Designing an antibody Fv against a Pseudanabaena DUF3143 protein

The target was a DUF3143 domain-containing protein from an unclassified Pseudanabaena, and the sequence used may represent just one domain of it.

Target sequence: MHLPSSDTPLYNHPLPAIESWLQNQGCKQDKNNVSSWYVRRNGWEAEISMDIEEIRVRYINAIAGNKDIQRVFPYSLSRRDIEDAIFTGP

Starting Fv: VH: QVQLVQSGAEVKKPGASVKVSCKASGYTFTKYTHVWVRQAPGQGLEWMGDLFPSIGKAFYSENFKGRVTMTRDTSTSTVYMELSSLRSEDTAVYYCARLVLLYKYFDHWGQGTLVTVSS VL: DIQMTQSPSSLSASVGDRVTITCQASQDIYGSLSWYQQKPGKAPKLLIYYTDKLADGVPSRFSGSGSGQDYTLTISSLQPEDFATYYCLQNVFGTATFGQGTKLEIK

The predicted pose of the binder on its target:
Amino acid sequence: MHLPSSDTPLYNHPLPAIESWLQNQGCKQDKNNVSSWYVRRNGWEAEISMDIEEIRVRYINAIAGNKDIQRVFPYSLSRRDIEDAIFTGP
Amino acid sequence: QVQLVQSGAEVKKPGASVKVSCKASGYTFTKYTHVWVRQAPGQGLEWMGDLFPSIGKAFYSENFKGRVTMTRDTSTSTVYMELSSLRSEDTAVYYCARLVLLYKYFDHWGQGTLVTVSS
Amino acid sequence: DIQMTQSPSSLSASVGDRVTITCQASQDIYGSLSWYQQKPGKAPKLLIYYTDKLADGVPSRFSGSGSGQDYTLTISSLQPEDFATYYCLQNVFGTATFGQGTKLEIK
């Protein structure tokens, strides 16, 4: 599966290319909910959800008191911008 | 519910410009990409371009680049398509539609606007 | 650019017939194909999206299938209201391309 250039808006990627990109970032797809992905990095973890017009990211227990941080990124952003925003962490 | 209501029919002379409007209702306008598609009499459908209302960015078909401009007014939930330097072959019904980005399909269409270009 | 070749250009069929319309892309479109119905004087109406997903309110006699470059719309039992022109659309990389259309006439 080829990836369009990283400057390409995410919506201009074939869906399998987006899935391959998430896998390459170390994300694991939920086998019971194919739009849901999980990633664990040094010092943080997140659920990534592919919604109709946007990616939703829930950083799990990212605030004191076991609270989550939720961020939303529209598919019209470039893959590079979304990658930088998500995988830098909370 | 979801509606796209377009401006009325236009009659233009060659060399003029036309601006067609498409007013959205029943959804959050800035959450969806909008497209313009035209259909010449007796012909198929031809994509003209996309507009992303949240940032106001448009992406145009190369067949129309230089002659088409797409804009929006977020306060009225309206997208516009302006086609300049009209020719007789630009006679067509012009449609706006809503693009669903995840699966890349046009789920709702305006009623169409007939633009007739004649000398 | 991705070319979409739709077959046949026109056909006549009887009520109750099974009808098959095909679209072939010039390259892999990764299932990113939708089908539209257009009746005379009306805007197109979505039938099927992402190969085989039935749009809300569309009768179950309509179905889609395919992969790679080859996609099919099937009407399992043709009804009088199905006379129309049918279009496929690909939009996988952001430059949308319609097939040239299939005019279905019912006798």

The site was mostly loop. One stretch of the target ran from Y11 through P14 into a helix at L15 and P16. Another, M50 to E54, mixed hydrophobic and acidic side chains, with Y75 and S76 nearby. Numbering is sequential along each chain; antibody residues carry VH or VL, and residues without that label belong to the target. All structures and binding effects described here were computed, and none was measured in a laboratory. Each variant was made from the best design so far, called the parent.

The first variant combined VH Y32→M, VH L102→V, VH Y103→N and VL F93→I, and the prediction was that, should these be adopted, the target would be held far more weakly. In the parent, VH Y32 in CDR-H1 lay against E53, and VL F93 in CDR-L3 against P14. In CDR-H3, VH Y103 covered L15, while VH L102 sat among M50, I52 and Y75, hydrogen bonding to I52 backbone to backbone. The variant could not be placed reliably. Shrinking these side chains together probably removed too much packing, though no single edit could be blamed.

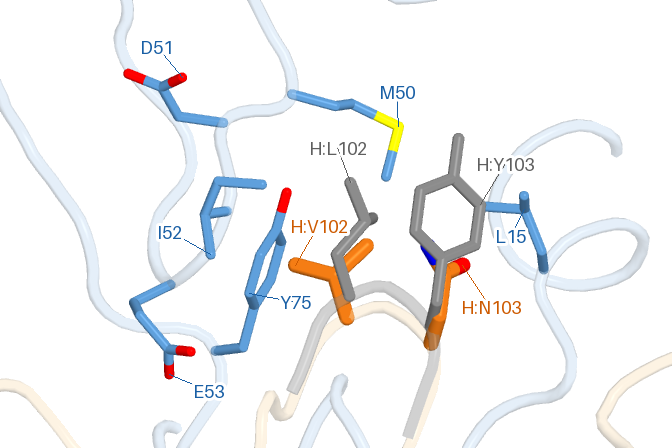
VH L102→V and VH Y103→N, laid onto the parent's pose, with old side chains gray, new ones orange and target residues including L15, M50, I52 and Y75 blue. Throughout, dashed lines are the polar contacts of just the one model drawn; the text counts only contacts that most of the models share.

With VL Y50→G, predicted binding went down. The CDR-L2 tyrosine had rested on L15 in the target's helix, and without it the model found no dependable binding mode. Glycine offers no side chain to cover a leucine and may also have loosened the loop. The tyrosine stayed.

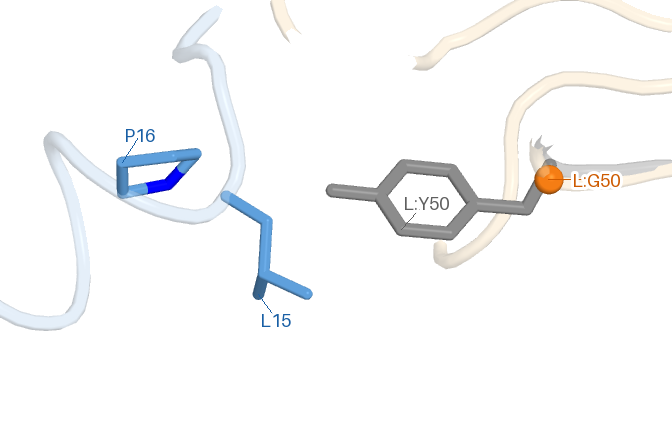
VL Y50→G, laid onto the parent's pose, beside target L15 and P16.

In a word, the prediction for VH I55→E was better. The CDR-H2 isoleucine had made no lasting contact with the target, whereas glutamate formed a hydrogen bond to S76. A carboxylate can accept a bond that a hydrocarbon side chain cannot, which plausibly explained the gain. This variant became the parent.

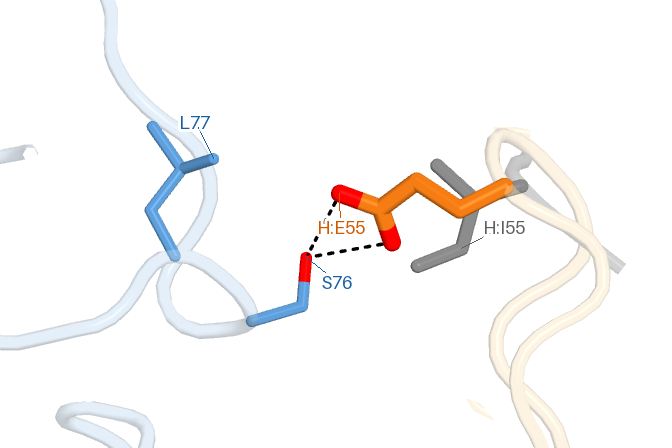
VH I55→E with target S76 and L77.

The next variant carried VH L101→F, VH L102→V, VH K104→W and VL Y50→T; its computed affinity decreased sharply relative to the parent. In CDR-H3, VH L101 had lain against Y11 and Y75, VH L102 against M50, I52 and Y75, and VH K104 had hydrogen bonded to the backbone of Y11 and H13. VL Y50 had covered L15. No trustworthy pose emerged, so I could not separate the effects of added bulk, lost packing and lost hydrogen bonds. None of the edits was kept.

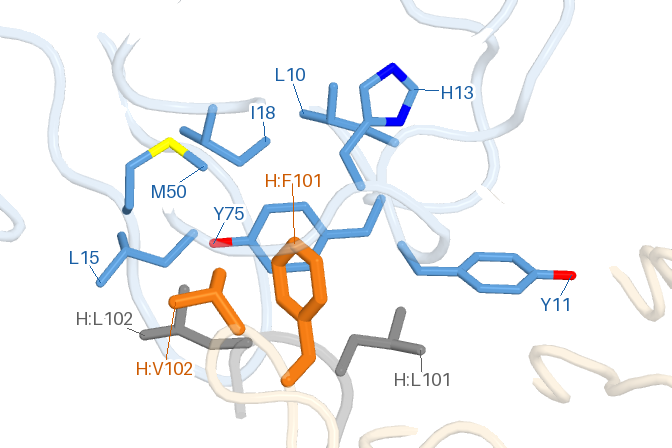
VH L101→F and VH L102→V with target residues including Y11, L15, M50 and Y75.

Modelled binding with VH Y105→F held about level. Neither ring at this CDR-H3 position touched the target consistently. Elsewhere, a hydrogen bond from the VH L101 backbone to E53 appeared, and the one between VH E55 and S76 disappeared, perhaps offsetting each other. The hydroxyl seemed dispensable, but removing it brought no advantage and the parent stood.

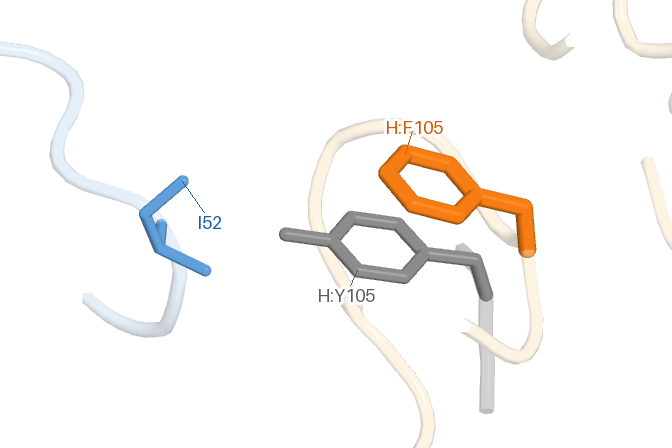
VH Y105→F with target I52.

Relative to the parent, VH F52→S seemed to leave predicted complex formation essentially unaffected. The CDR-H2 phenylalanine had leaned on Y11 and S76, and serine kept neither contact. The contacts alone did not explain this tolerance; apparently the ring contributed little despite its place in the interface. The edit was not carried forward.

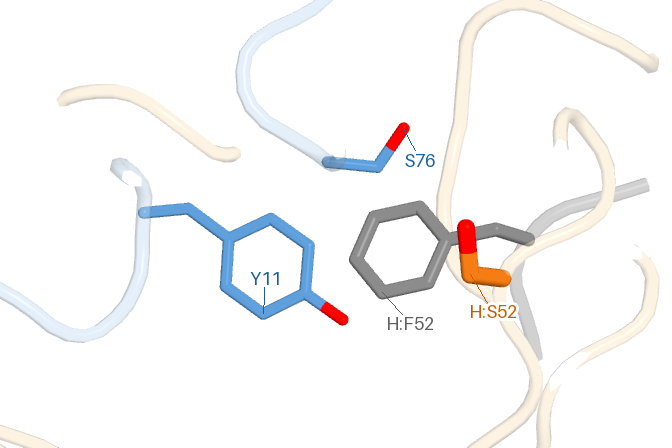
VH F52→S with target Y11 and S76.

Were VH L102→R adopted, the target was expected to be held more weakly. Leucine had occupied the hydrophobic patch of M50, I52 and Y75 while pairing its backbone with I52. The arginine variant had no well-defined pose, but a long, charged side chain would presumably be costly to bury there. Leucine was retained.

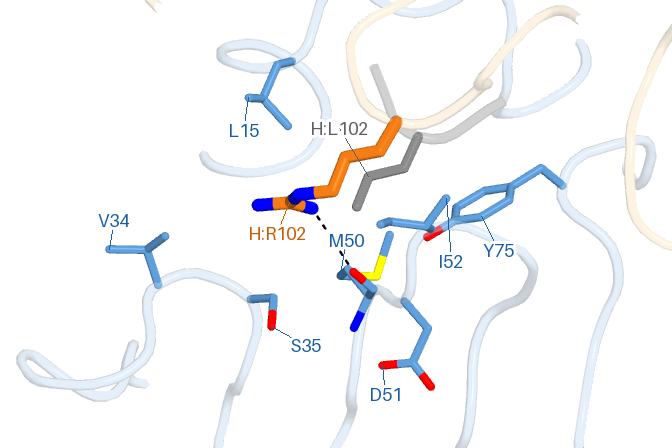
VH L102→R with target residues including M50, D51, I52 and Y75.

For VH K104→W alone, computed binding went down steeply. Lysine had hydrogen bonded to the backbone of Y11 and H13, and with tryptophan the placement of the Fv became uncertain. A slender, flexible chain ending in an amine suits backbone carbonyls, which a rigid indole probably could not reach in the same way. The edit was dropped; it might have sufficed to sink the earlier combination containing it.

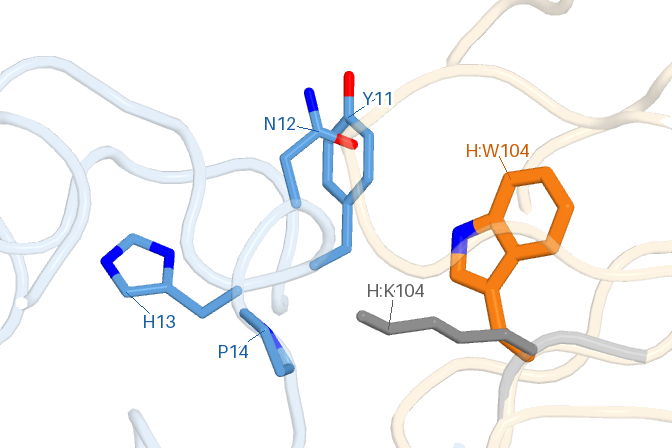
VH K104→W, laid onto the parent's pose, with target Y11, N12, H13 and P14.

If I had to sum up the prediction for VL V92→F, it would be far worse. This CDR-L3 valine had sat against P14, and the variant gave no convincing complex. Aromatic rings often stack well on proline, so I suspected that this position simply lacked room for one. The parent kept its valine.

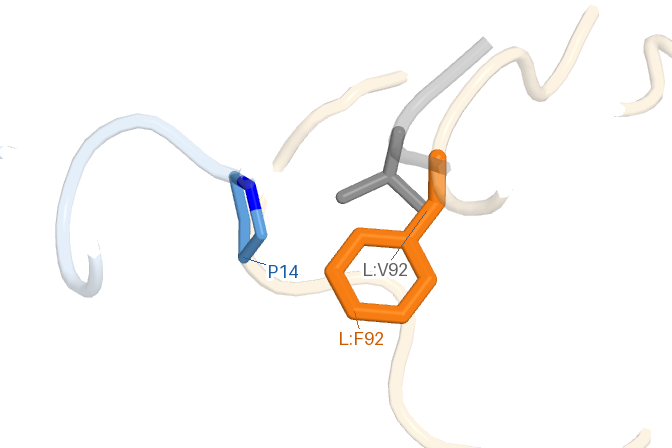
VL V92→F with target P14.

With VH L101→P on the binder, predicted affinity increased greatly over the parent. Leucine had contacted Y11 and Y75; proline kept Y75 and settled against E53. That exchange hardly explained so large a gain. Proline restricts the backbone, and it may have held CDR-H3 in a shape that presented the neighboring VH L102 to I52. This variant, which also carried VH E55, became the parent.

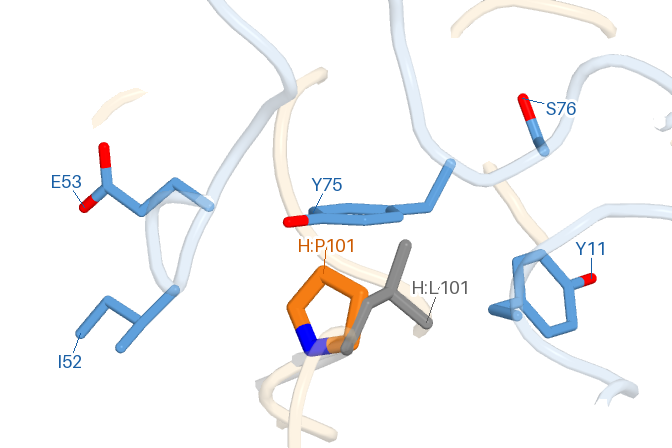
VH L101→P with target Y11, I52, E53, Y75 and S76.

Modelled binding with VH L102→W worsened greatly. Tryptophan preserved the leucine's backbone bond to I52 and its contacts with I52 and Y75, and also reached L15, I18 and M50. Meanwhile VH P101 lost touch with E53. The wider reach did not account for the result, although the indole may have crowded the patch and displaced the loop. Touching more of the target was no guarantee of a better fit, and leucine again stayed.

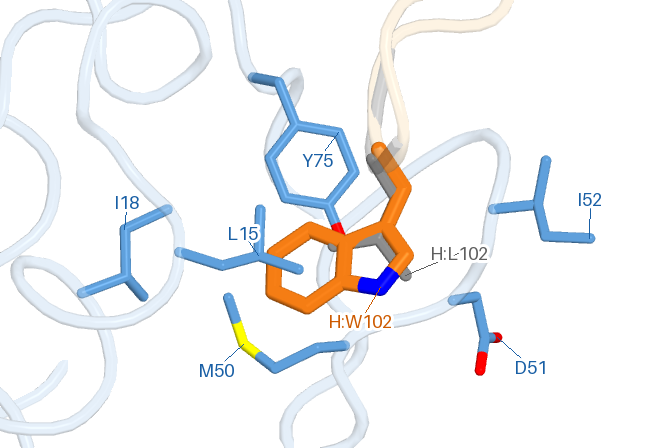
VH L102→W with target residues including L15, I18, M50, I52 and Y75.

Relative to the parent, the combination of VH L99→I, VH D107→S, VL N91→H and VL G94→F was predicted to favor complex formation. Of the old residues, VL G94 had grazed N12 and the others had no persistent contact. Now VH I99 in CDR-H3 lay against Y11, while in CDR-L3 VL H91 hydrogen bonded to Y11 and VL F94 covered T8 and N12. VH S107, in CDR-H3, still had no regular partner.

Unedited residues also closed around Y11: VH T33 and VH K104 packed against it and VH D50 hydrogen bonded to it, though VH K104 gave up its bond to the H13 backbone. Enclosing a tyrosine with both nonpolar and polar partners was a plausible source of the gain, but no edit could be credited individually. All four passed into the new parent.

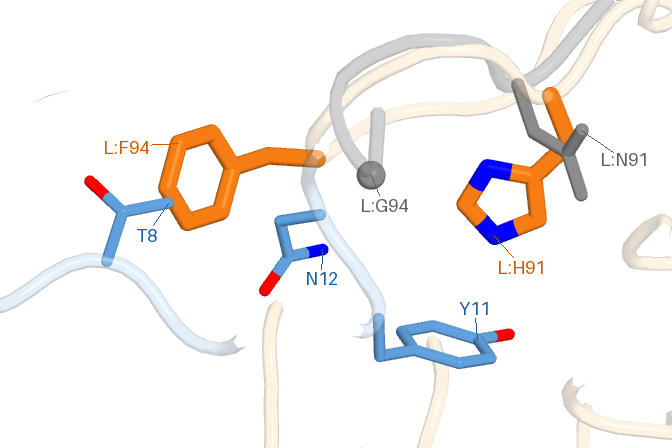
VL G94→F and VL N91→H with target T8, Y11 and N12.

Had VH K31→D been adopted, the target would have been held far more weakly, by prediction. The CDR-H1 lysine had lain along E53 and E54 and formed salt bridges with them. Aspartate merely brushed P74, and the backbone hydrogen bond from VL F93 to N12 was lost too. Reversing the charge most likely turned attraction to this acidic patch into repulsion.

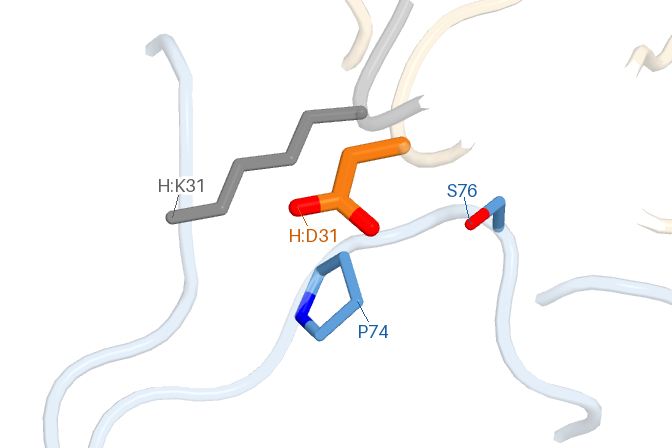
VH K31→D, with the parent laid onto the new pose, beside target P74 and S76.

As for VH K104→F, predicted binding went down a long way. In this parent the lysine had both packed against Y11 and bonded to its backbone. The variant could not be positioned with any certainty and was discarded. Phenylalanine has no side-chain donor, and together with the tryptophan result this suggested that aromatic bulk could not stand in for the flexible amine.

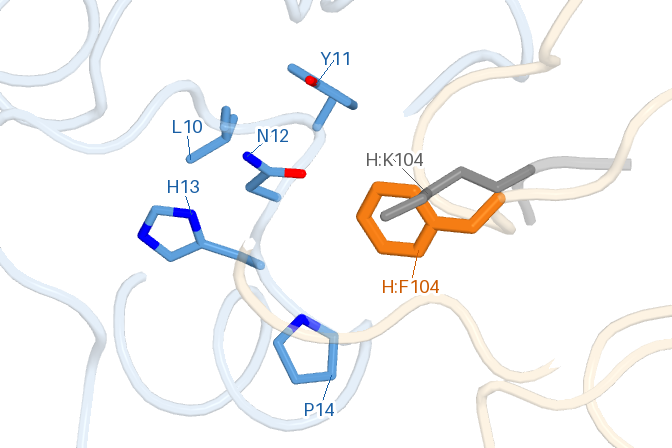
VH K104→F with target L10, Y11, N12, H13 and P14.

My word for the computed effect of VH Y32→D, VH F59→Y, VL Y30→A and VL Y50→F together was worse. VH Y32 had touched and hydrogen bonded to E53; aspartate still touched it but brought a like charge close. In CDR-L1, VL Y30 had spanned M1, P14 and P16, whereas alanine reached only P16. VL F50 kept the contact with L15, and VH Y59 in CDR-H2 skimmed P9 as well as the N12 that phenylalanine had grazed. Elsewhere, VH R98 gained a salt bridge to E53 and VL H91 packed against Y11, while VH K31 lost its packing on E54. Repulsion and reduced proline coverage seemed the likeliest costs, though neither was isolated. The parent stood.

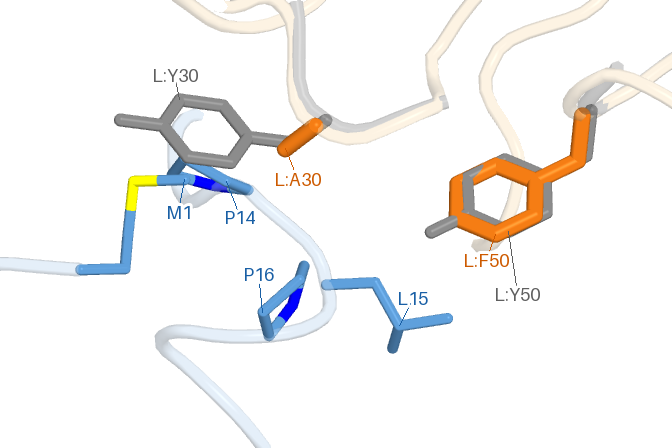
VL Y30→A and VL Y50→F with target M1, P14, L15 and P16.

The best design overall therefore carried VH I55→E, VH L99→I, VH L101→P, VH D107→S, VL N91→H and VL G94→F. It was predicted to bind far better than the starting Fv, and its interface was modelled with confidence.

Final Fv: VH: QVQLVQSGAEVKKPGASVKVSCKASGYTFTKYTHVWVRQAPGQGLEWMGDLFPSEGKAFYSENFKGRVTMTRDTSTSTVYMELSSLRSEDTAVYYCARIVPLYKYFSHWGQGTLVTVSS VL: DIQMTQSPSSLSASVGDRVTITCQASQDIYGSLSWYQQKPGKAPKLLIYYTDKLADGVPSRFSGSGSGQDYTLTISSLQPEDFATYYCLQHVFFTATFGQGTKLEIK

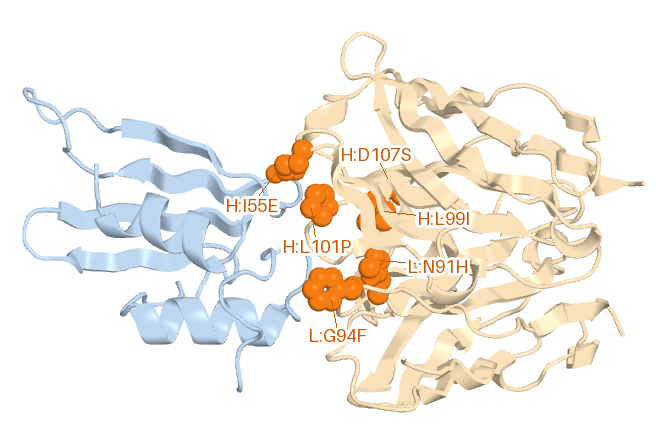
The final complex, with the target pale blue, the Fv pale orange and the side chains that differ from the start as orange spheres.

For this target, the predictions favored an interface built on CDR-H3, with proline at VH 101, a medium-sized hydrophobic leucine at VH 102 against M50, I52 and Y75, and lysine at VH 104 to reach the Y11 backbone. They also favored a positive charge at VH 31 facing E53 and E54, glutamate at VH 55 beside S76, and a compact valine at VL 92 on P14. Tyrosine at VL 50 was preferred to leaving L15 uncovered. Less directly, from grouped edits, they supported enclosing Y11 with VH I99 and VL H91 and having aromatic rings at VH 32, VL 30 and VL 94. VH 52 and VH 105 tolerated the substitutions tried. They disfavored acidic residues facing E53 and E54, arginine or tryptophan at VH 102, aromatic bulk at VH 104 or VL 92, and trimming several packing side chains at once.